The target is the DNA-binding protein YbaB from Actinomycetes.

Target sequence: MDSAGFTDPEVAEMVEHLTRQQEEIAQVQRSVEAMLVKGSSRGREVVATVRGTGELAEVSIDPAALRRFDAHDLGTVVTEAVNDARRRLAKASEARFAPLLAVADRLA

Starting nanobody, numbered sequentially along the chain: QVQLVESGGGLVQAGDSLRLSCAASGRTSGTNSMGWFRQALGKEREFVAVITSSGDTTYYTDSVKGRFTISRDNAKNTVYLQMNSLKPEDTAVYYCARRDLYRDSGGRFYLSPIYWGQGTQVTVSS

Modelled complex:
Amino acid sequence: MDSAGFTDPEVAEMVEHLTRQQEEIAQVQRSVEAMLVKGSSRGREVVATVRGTGELAEVSIDPAALRRFDAHDLGTVVTEAVNDARRRLAKASEARFAPLLAVADRLA
Amino acid sequence: QVQLVESGGGLVQAGDSLRLSCAASGRTSGTNSMGWFRQALGKEREFVAVITSSGDTTYYTDSVKGRFTISRDNAKNTVYLQMNSLKPEDTAVYYCARRDLYRDSGGRFYLSPIYWGQGTQVTVSS
């Protein structure tokens, strides 16, 4: 009998399960990395866009804010928007990974 | 490390309601999903519901949608399963489950193995 062409069914099933689980994690990871997530200041004067990687992609400032805020206050409002975008990214990431709890670990 | 203790199981009649609780202890901070599975006699353990750390996102298996509600109280590190309109088919041992989500500085995510509770019996008589 050629042992090279014969695989233990339990080992083959375990390898297939682990491979599928890793592929599902990788797919979710890629979908998160492709996200663009927007956050805003409380008054909506500033909108920040962060990439799924966490990188800040854009900050958009309402021109009226330049007349309303001095530099220090504008910096605070920008910080609010960036932090809001990061909170939203964290929540969106959690939501995309949560269904993977349903993938029971058969090897436990 | 993390310990999960279920409570609230029991024997009830079809149509009744029951609320399960799962208290987490040990290292309980950080990003995680928590949820419920169930295993009927002679069957494989099946997913019931999951809730994110924030509590903002939930998922349910189709057979319990509209009847079961998962919630959490992060101040108490406790997750609940409100089970309404119970049916004999809901009879099972219910397990609390937790899976941690880690993120490194490069933005890569890792999942822990699933942590399991010891289970609580729910029996629904006709």

All structures here are computed, as is every verdict on whether a change strengthens, weakens or maintains binding; nothing was measured.

## Mutant 1

The starting nanobody is the baseline. Its Thr52 (CDR2) rests against target Glu94, while Phe109 (CDR3) contacts target Gln29, Val32, Ser93 and Phe97. What do T52N and F109Y do?

Prediction: They impair binding and are dropped. No reliable placement emerges, but the added hydroxyl may suit the partly greasy patch around Phe97 poorly.

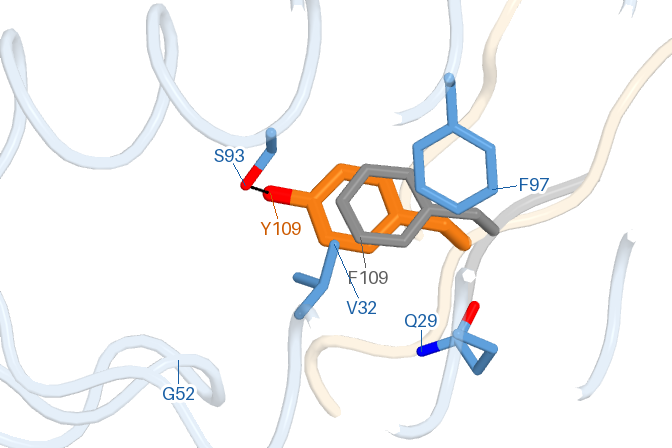
F109Y near target Gln29, Val32 and Phe97, with the old side chain gray, the new one orange and target residues blue. Dashes in these pictures mark polar contacts in a single prediction; the text counts only contacts that most of the models share.

## Mutant 2

Binder Thr31 (CDR1) and, faintly, Ser53 (CDR2) touch target Glu94; Thr57 meets target Ala95. How do T31S, S53I and T57I fare?

Prediction: Binding is impaired, so the baseline stands. The docking is uncertain, though isoleucine may be a poor neighbour for charged Glu94.

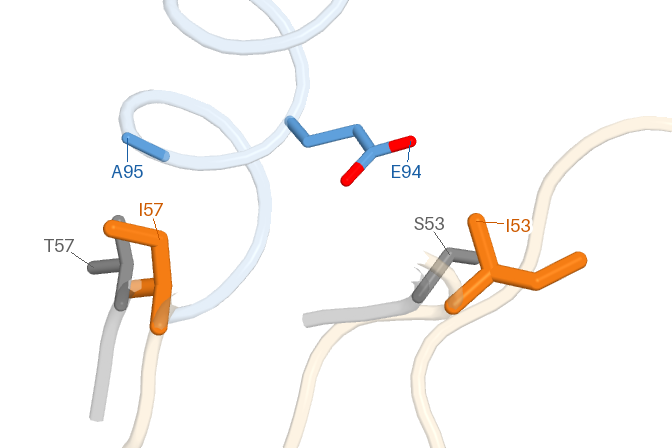
T57I and S53I beside target Glu94 and Ala95.

## Mutant 3

Binder Thr52 lies against target Glu94, and Ser54 forms a backbone hydrogen bond with it. Is there room for T52K and S54Y?

Prediction: The pair impairs binding and is discarded. Its position is unresolved; crowding could outweigh any attraction between lysine and glutamate.

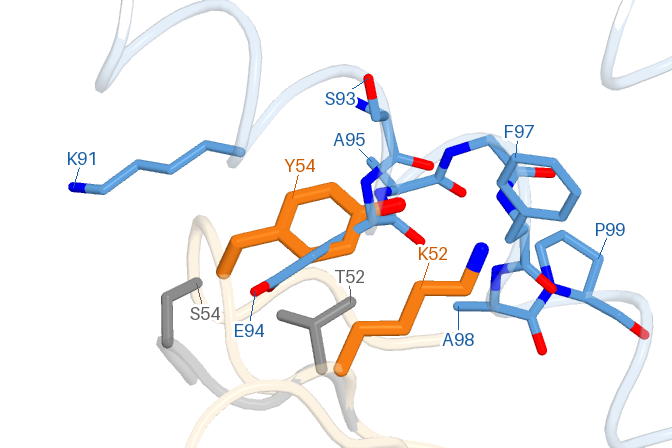
T52K and S54Y, overlaid on the earlier pose, near target Lys91, Glu94 and Ala95.

## Mutant 4

Binder Asp56 forms a salt bridge with target Lys91. Tyr59 hydrogen-bonds to target Ala95's backbone and covers Ala98 and Pro99, while Arg108 grazes target Gln29. What follows from D56N, Y59H and R108Q?

Prediction: Impaired binding leaves the baseline unchanged. No dependable complex forms, and losing the charge that pairs with Lys91 is one plausible cause.

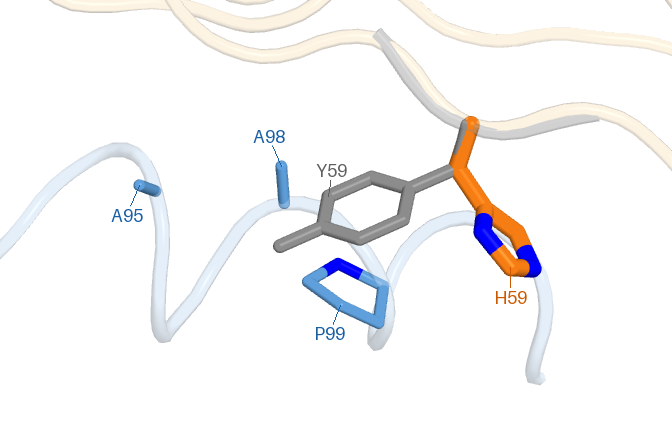
Y59H, overlaid on the earlier pose, beside target Ala95, Ala98 and Pro99.

## Mutant 5

Binder Ser53, Ser54 and Asp56 face target Glu94 and Lys91. What if S53G, S54G and D56G remove their side chains?

Prediction: This impairs binding and is set aside. The contacts are uncertain, but glycines cannot supply the salt bridge and probably loosen CDR2.

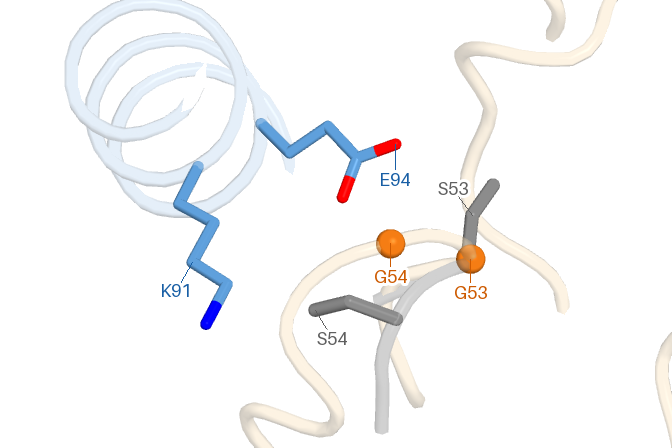
S54G and S53G near target Lys91 and Glu94.

## Mutant 6

Binder Thr31 leans on target Glu94, which Ser53 only brushes. How do T31P and S53L affect binding?

Prediction: They impair it severely and are dropped. No trustworthy structure results; both edits remove hydroxyls near the carboxylate, and proline may distort CDR1.

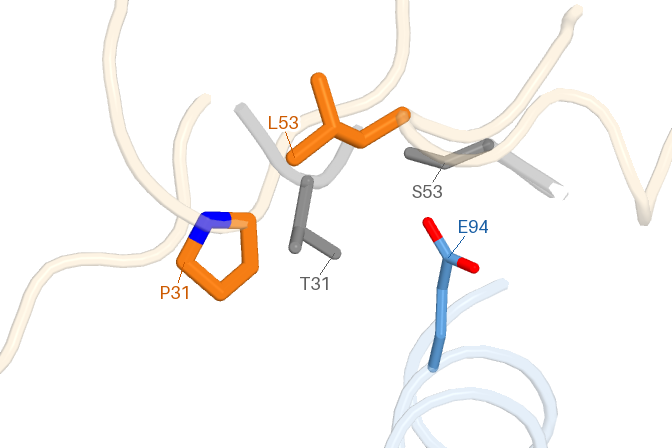
S53L and T31P beside target Glu94.

## Mutant 7

Binder Gly35 lies just within reach of target Leu101, and the binder's own Leu101 (CDR3) contacts target Phe97. What comes of G35R and L101P?

Prediction: Binding is greatly impaired, and the baseline stays. The pose is doubtful, but arginine would bring bulk and charge to a hydrophobic surface, and proline could bend CDR3.

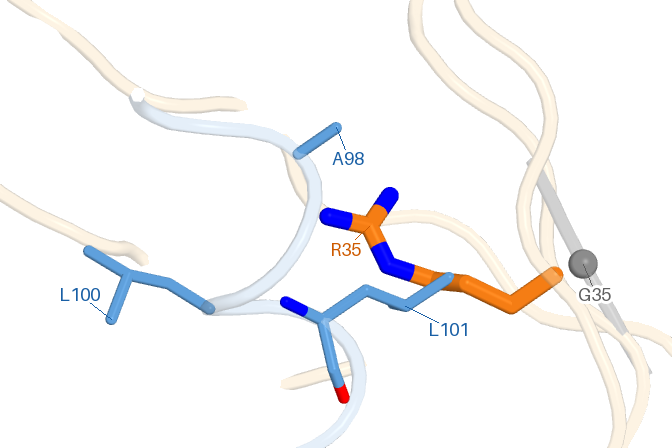
G35R, overlaid on the earlier pose, near target Ala98, Leu100 and Leu101.

## Mutant 8

Binder Val50 (CDR2) sits against target Leu101, which Arg98 (CDR3) skims. Are the conservative edits V50T and R98K tolerated?

Prediction: They impair binding and are not kept. Placement is unreliable, though swapping valine's methyl for a hydroxyl may weaken hydrophobic packing.

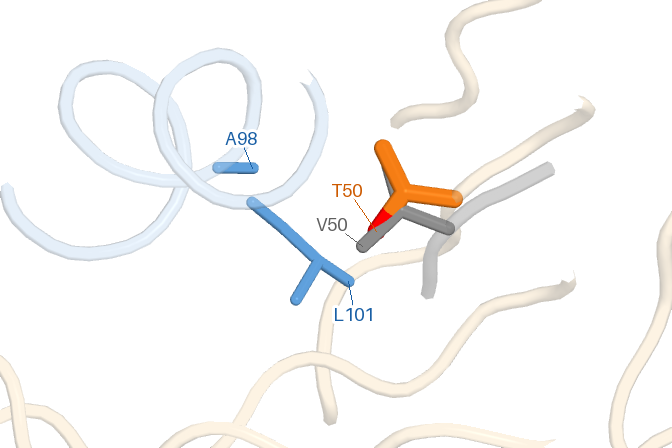
V50T beside target Ala98 and Leu101.

## Mutant 9

Binder Arg99 hydrogen-bonds to target Leu100's backbone, and Phe109 spans target Gln29 to Phe97. What does pairing R99L with F109Y do?

Prediction: It sharply impairs binding and is discarded. No clear docking explains why; leucine cannot hydrogen-bond through its side chain, but Tyr109, shared with mutant 1, is also suspect.

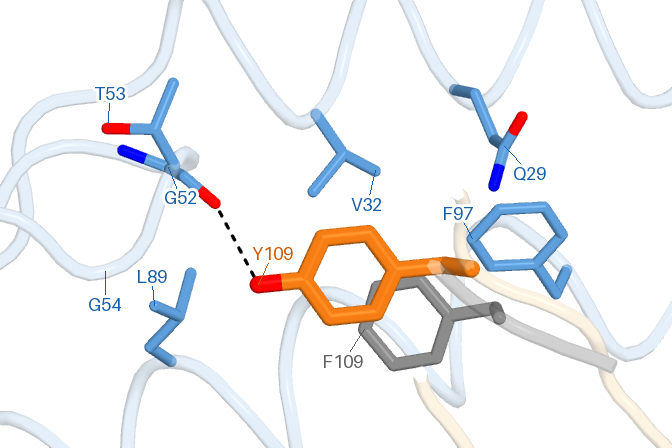
F109Y among target residues including Gln29, Val32, Leu89 and Phe97.

## Mutant 10

In CDR3, binder Gly107 borders target Gln29, while Leu111 nestles against target Ile25, Phe97 and Leu100. What about G107Q with L111A?

Prediction: The edits impair binding, so neither is retained. The arrangement is uncertain, but alanine is probably too short to fill this hydrophobic patch.

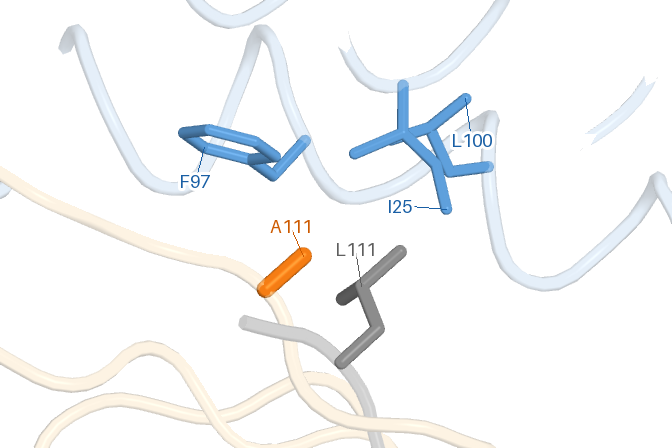
L111A facing target Ile25, Phe97 and Leu100.

## Mutant 11

Binder Thr52 meets target Glu94, Arg98 grazes target Leu101, and Leu111 fills the patch by target Ile25. How do T52R, R98M and L111Y fare?

Prediction: Binding is heavily impaired, and the baseline holds. Without a credible pose, crowding at 52 or 111 is only a guess.

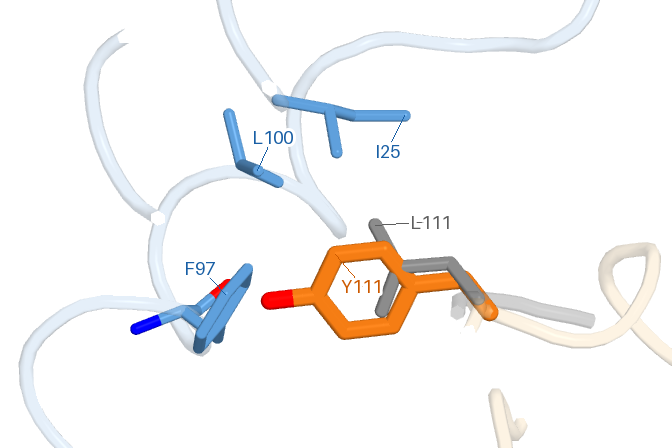
L111Y, overlaid on the earlier pose, against target Ile25, Phe97 and Leu100.

## Mutant 12

Binder Thr52, Tyr59 and Leu111 contact target Glu94, Ala98 and Phe97 respectively, among other residues. What happens with T52I, Y59L and L111R?

Prediction: Together they impair binding and are dropped. The complex is poorly defined; arginine's charge seems ill suited to leucine's greasy niche.

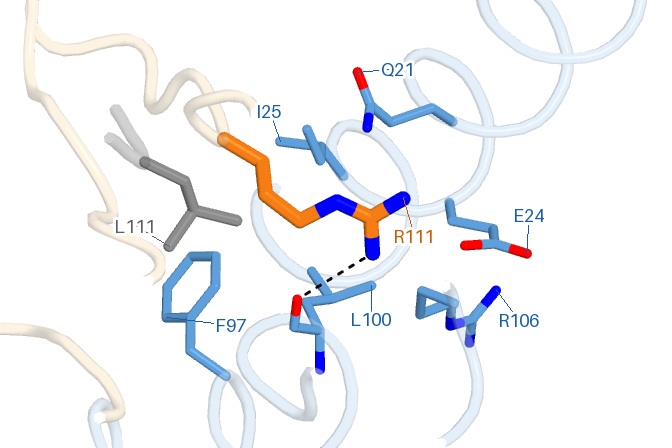
L111R near target Glu24, Ile25, Phe97 and Leu100.

## Mutant 13

Binder Thr31 touches target Glu94, and binder Leu101 touches target Phe97. What is the effect of T31S with L101D?

Prediction: Binding is impaired and the baseline remains. Although the contacts are unresolved, a carboxylate beside an aromatic ring, and near Glu94, is the likelier problem.

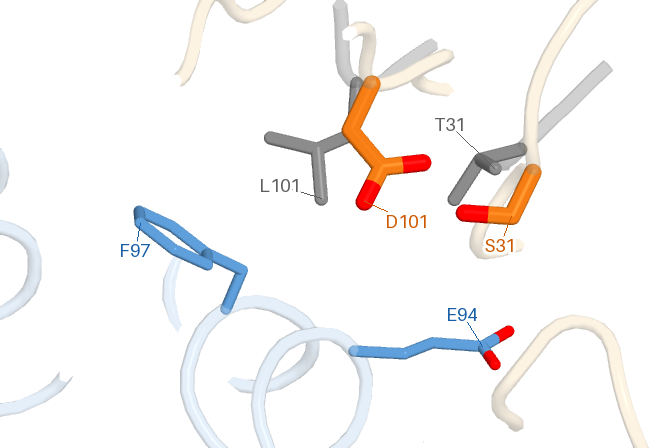
L101D and T31S by target Glu94 and Phe97.

## Mutant 14

Binder Ser54 and Phe109 form backbone hydrogen bonds with target Glu94 and Gln29 respectively, and the ring covers Val32, Ser93 and Phe97. What do S54N and F109M change?

Prediction: Binding is roughly preserved, and the baseline is kept. Asn54 only brushes Lys91 and Glu94, while Met109 retains the Gln29 bond and Phe97 contact. Binder Arg99 also reaches target Leu101. The ring at 109 appears dispensable.

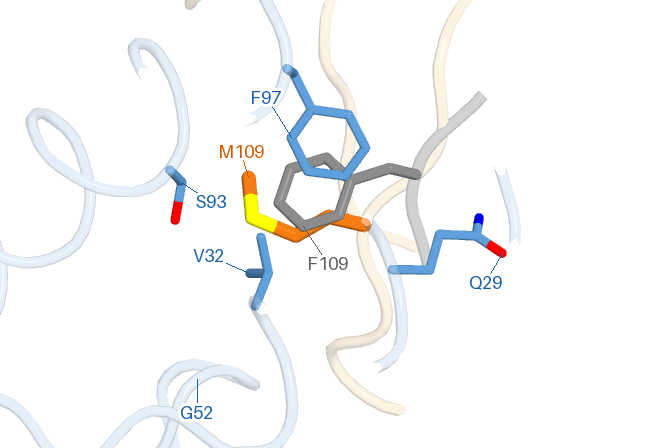
F109M near target Gln29, Val32, Ser93 and Phe97.

## Mutant 15

Binder Thr31 contacts target Glu94, Val50 contacts target Leu101, and Arg99 bonds to target Leu100's backbone. How do T31S, V50I and R99Q fare?

Prediction: They improve binding, and this mutant becomes the baseline. Ser31 hydrogen-bonds to Glu94, and the longer Ile50 reaches target Ala102 as well as Leu101. Binder Ser54 and Asp56 now press against target Lys91. These gains may outweigh the lost bond at 99, though no single edit can be credited.

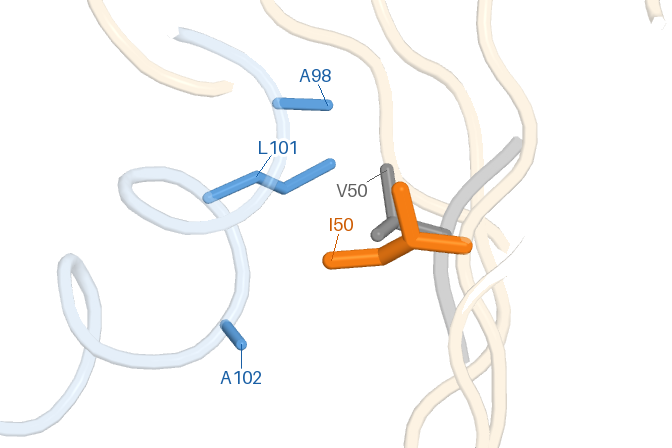
V50I beside target Ala98, Leu101 and Ala102.

## Mutant 16

Binder Phe109 now touches target Gln29 and Phe97, while Tyr110 has no consistent partner. What do F109T and Y110N do?

Prediction: Binding improves, and both edits join the baseline. Thr109 keeps the Gln29 backbone bond and Phe97 contact; Asn110 skims Ile25 and Gln29. Binder Gly107 loses a backbone bond to Gln29, but Arg108 gains a hydrogen bond there and a salt bridge to target Glu33. Smaller side chains may let the loop resettle.

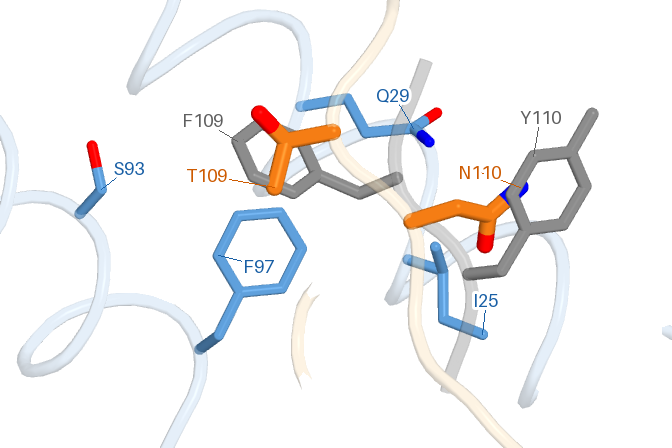
F109T and Y110N near target Ile25, Gln29, Ser93 and Phe97.

## Mutant 17

Binder Tyr59 bonds to target Ala95's backbone and covers Ala98 and Pro99; binder Leu101 now touches target Glu94 and Phe97. What follows from Y59I and L101Y?

Prediction: The pair improves binding and is carried forward. Ile59 keeps the Ala98 and Pro99 contacts without the hydrogen bond, and Tyr101 keeps leucine's partners, perhaps covering them more fully. Binder Ser54 gains a hydrogen bond to Glu94 and Arg103 settles against target Thr53, while a few contacts fade, including Arg108's hydrogen bond to Gln29.

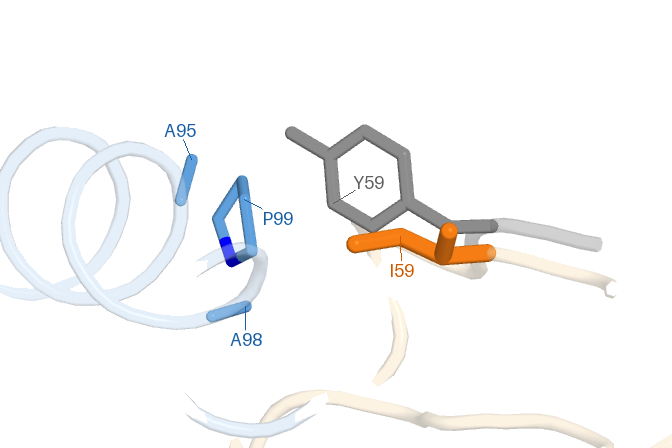
Y59I beside target Ala95, Ala98 and Pro99.

## What the target wants

Mutant 17 is the best design, predicted to bind far better than the start, with a confidently modelled interface.

Final sequence: QVQLVESGGGLVQAGDSLRLSCAASGRTSGSNSMGWFRQALGKEREFVAIITSSGDTTIYTDSVKGRFTISRDNAKNTVYLQMNSLKPEDTAVYYCARQDYYRDSGGRTNLSPIYWGQGTQVTVSS

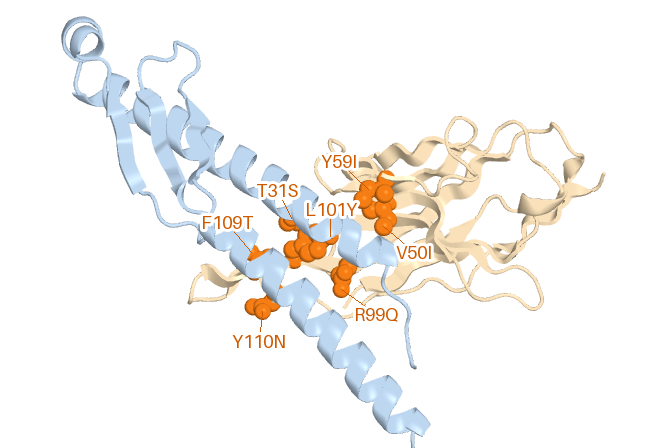
The final complex, with the target pale blue, the binder pale orange and side chains differing from the start as orange spheres.

The predictions favor hydrophobic cover for the target's helical surface. Binder Phe37, Phe47, Ile50 and Ile114 cover target Leu101 and Ala102, and Ile59 covers Ala98 and Pro99. Binder Tyr101, Thr109 and Leu111 surround target Phe97.

Around that core, they favor matched polar partners: small hydroxyl side chains at binder 31 and 52 to 54 for target Glu94, Asp56 for target Lys91, Arg108 for target Glu33, and Arg103 for target Thr53's backbone. Position 109 keeps its backbone bond to target Gln29 without needing a ring.

They disfavor proline at binder 31 or 101, a glycine-rich CDR2, bulk at 52 or 53, charge at 35, 101 or 111, tyrosine at 109, and replacing Leu111. Because edits always came in groups, each of these preferences is an inference.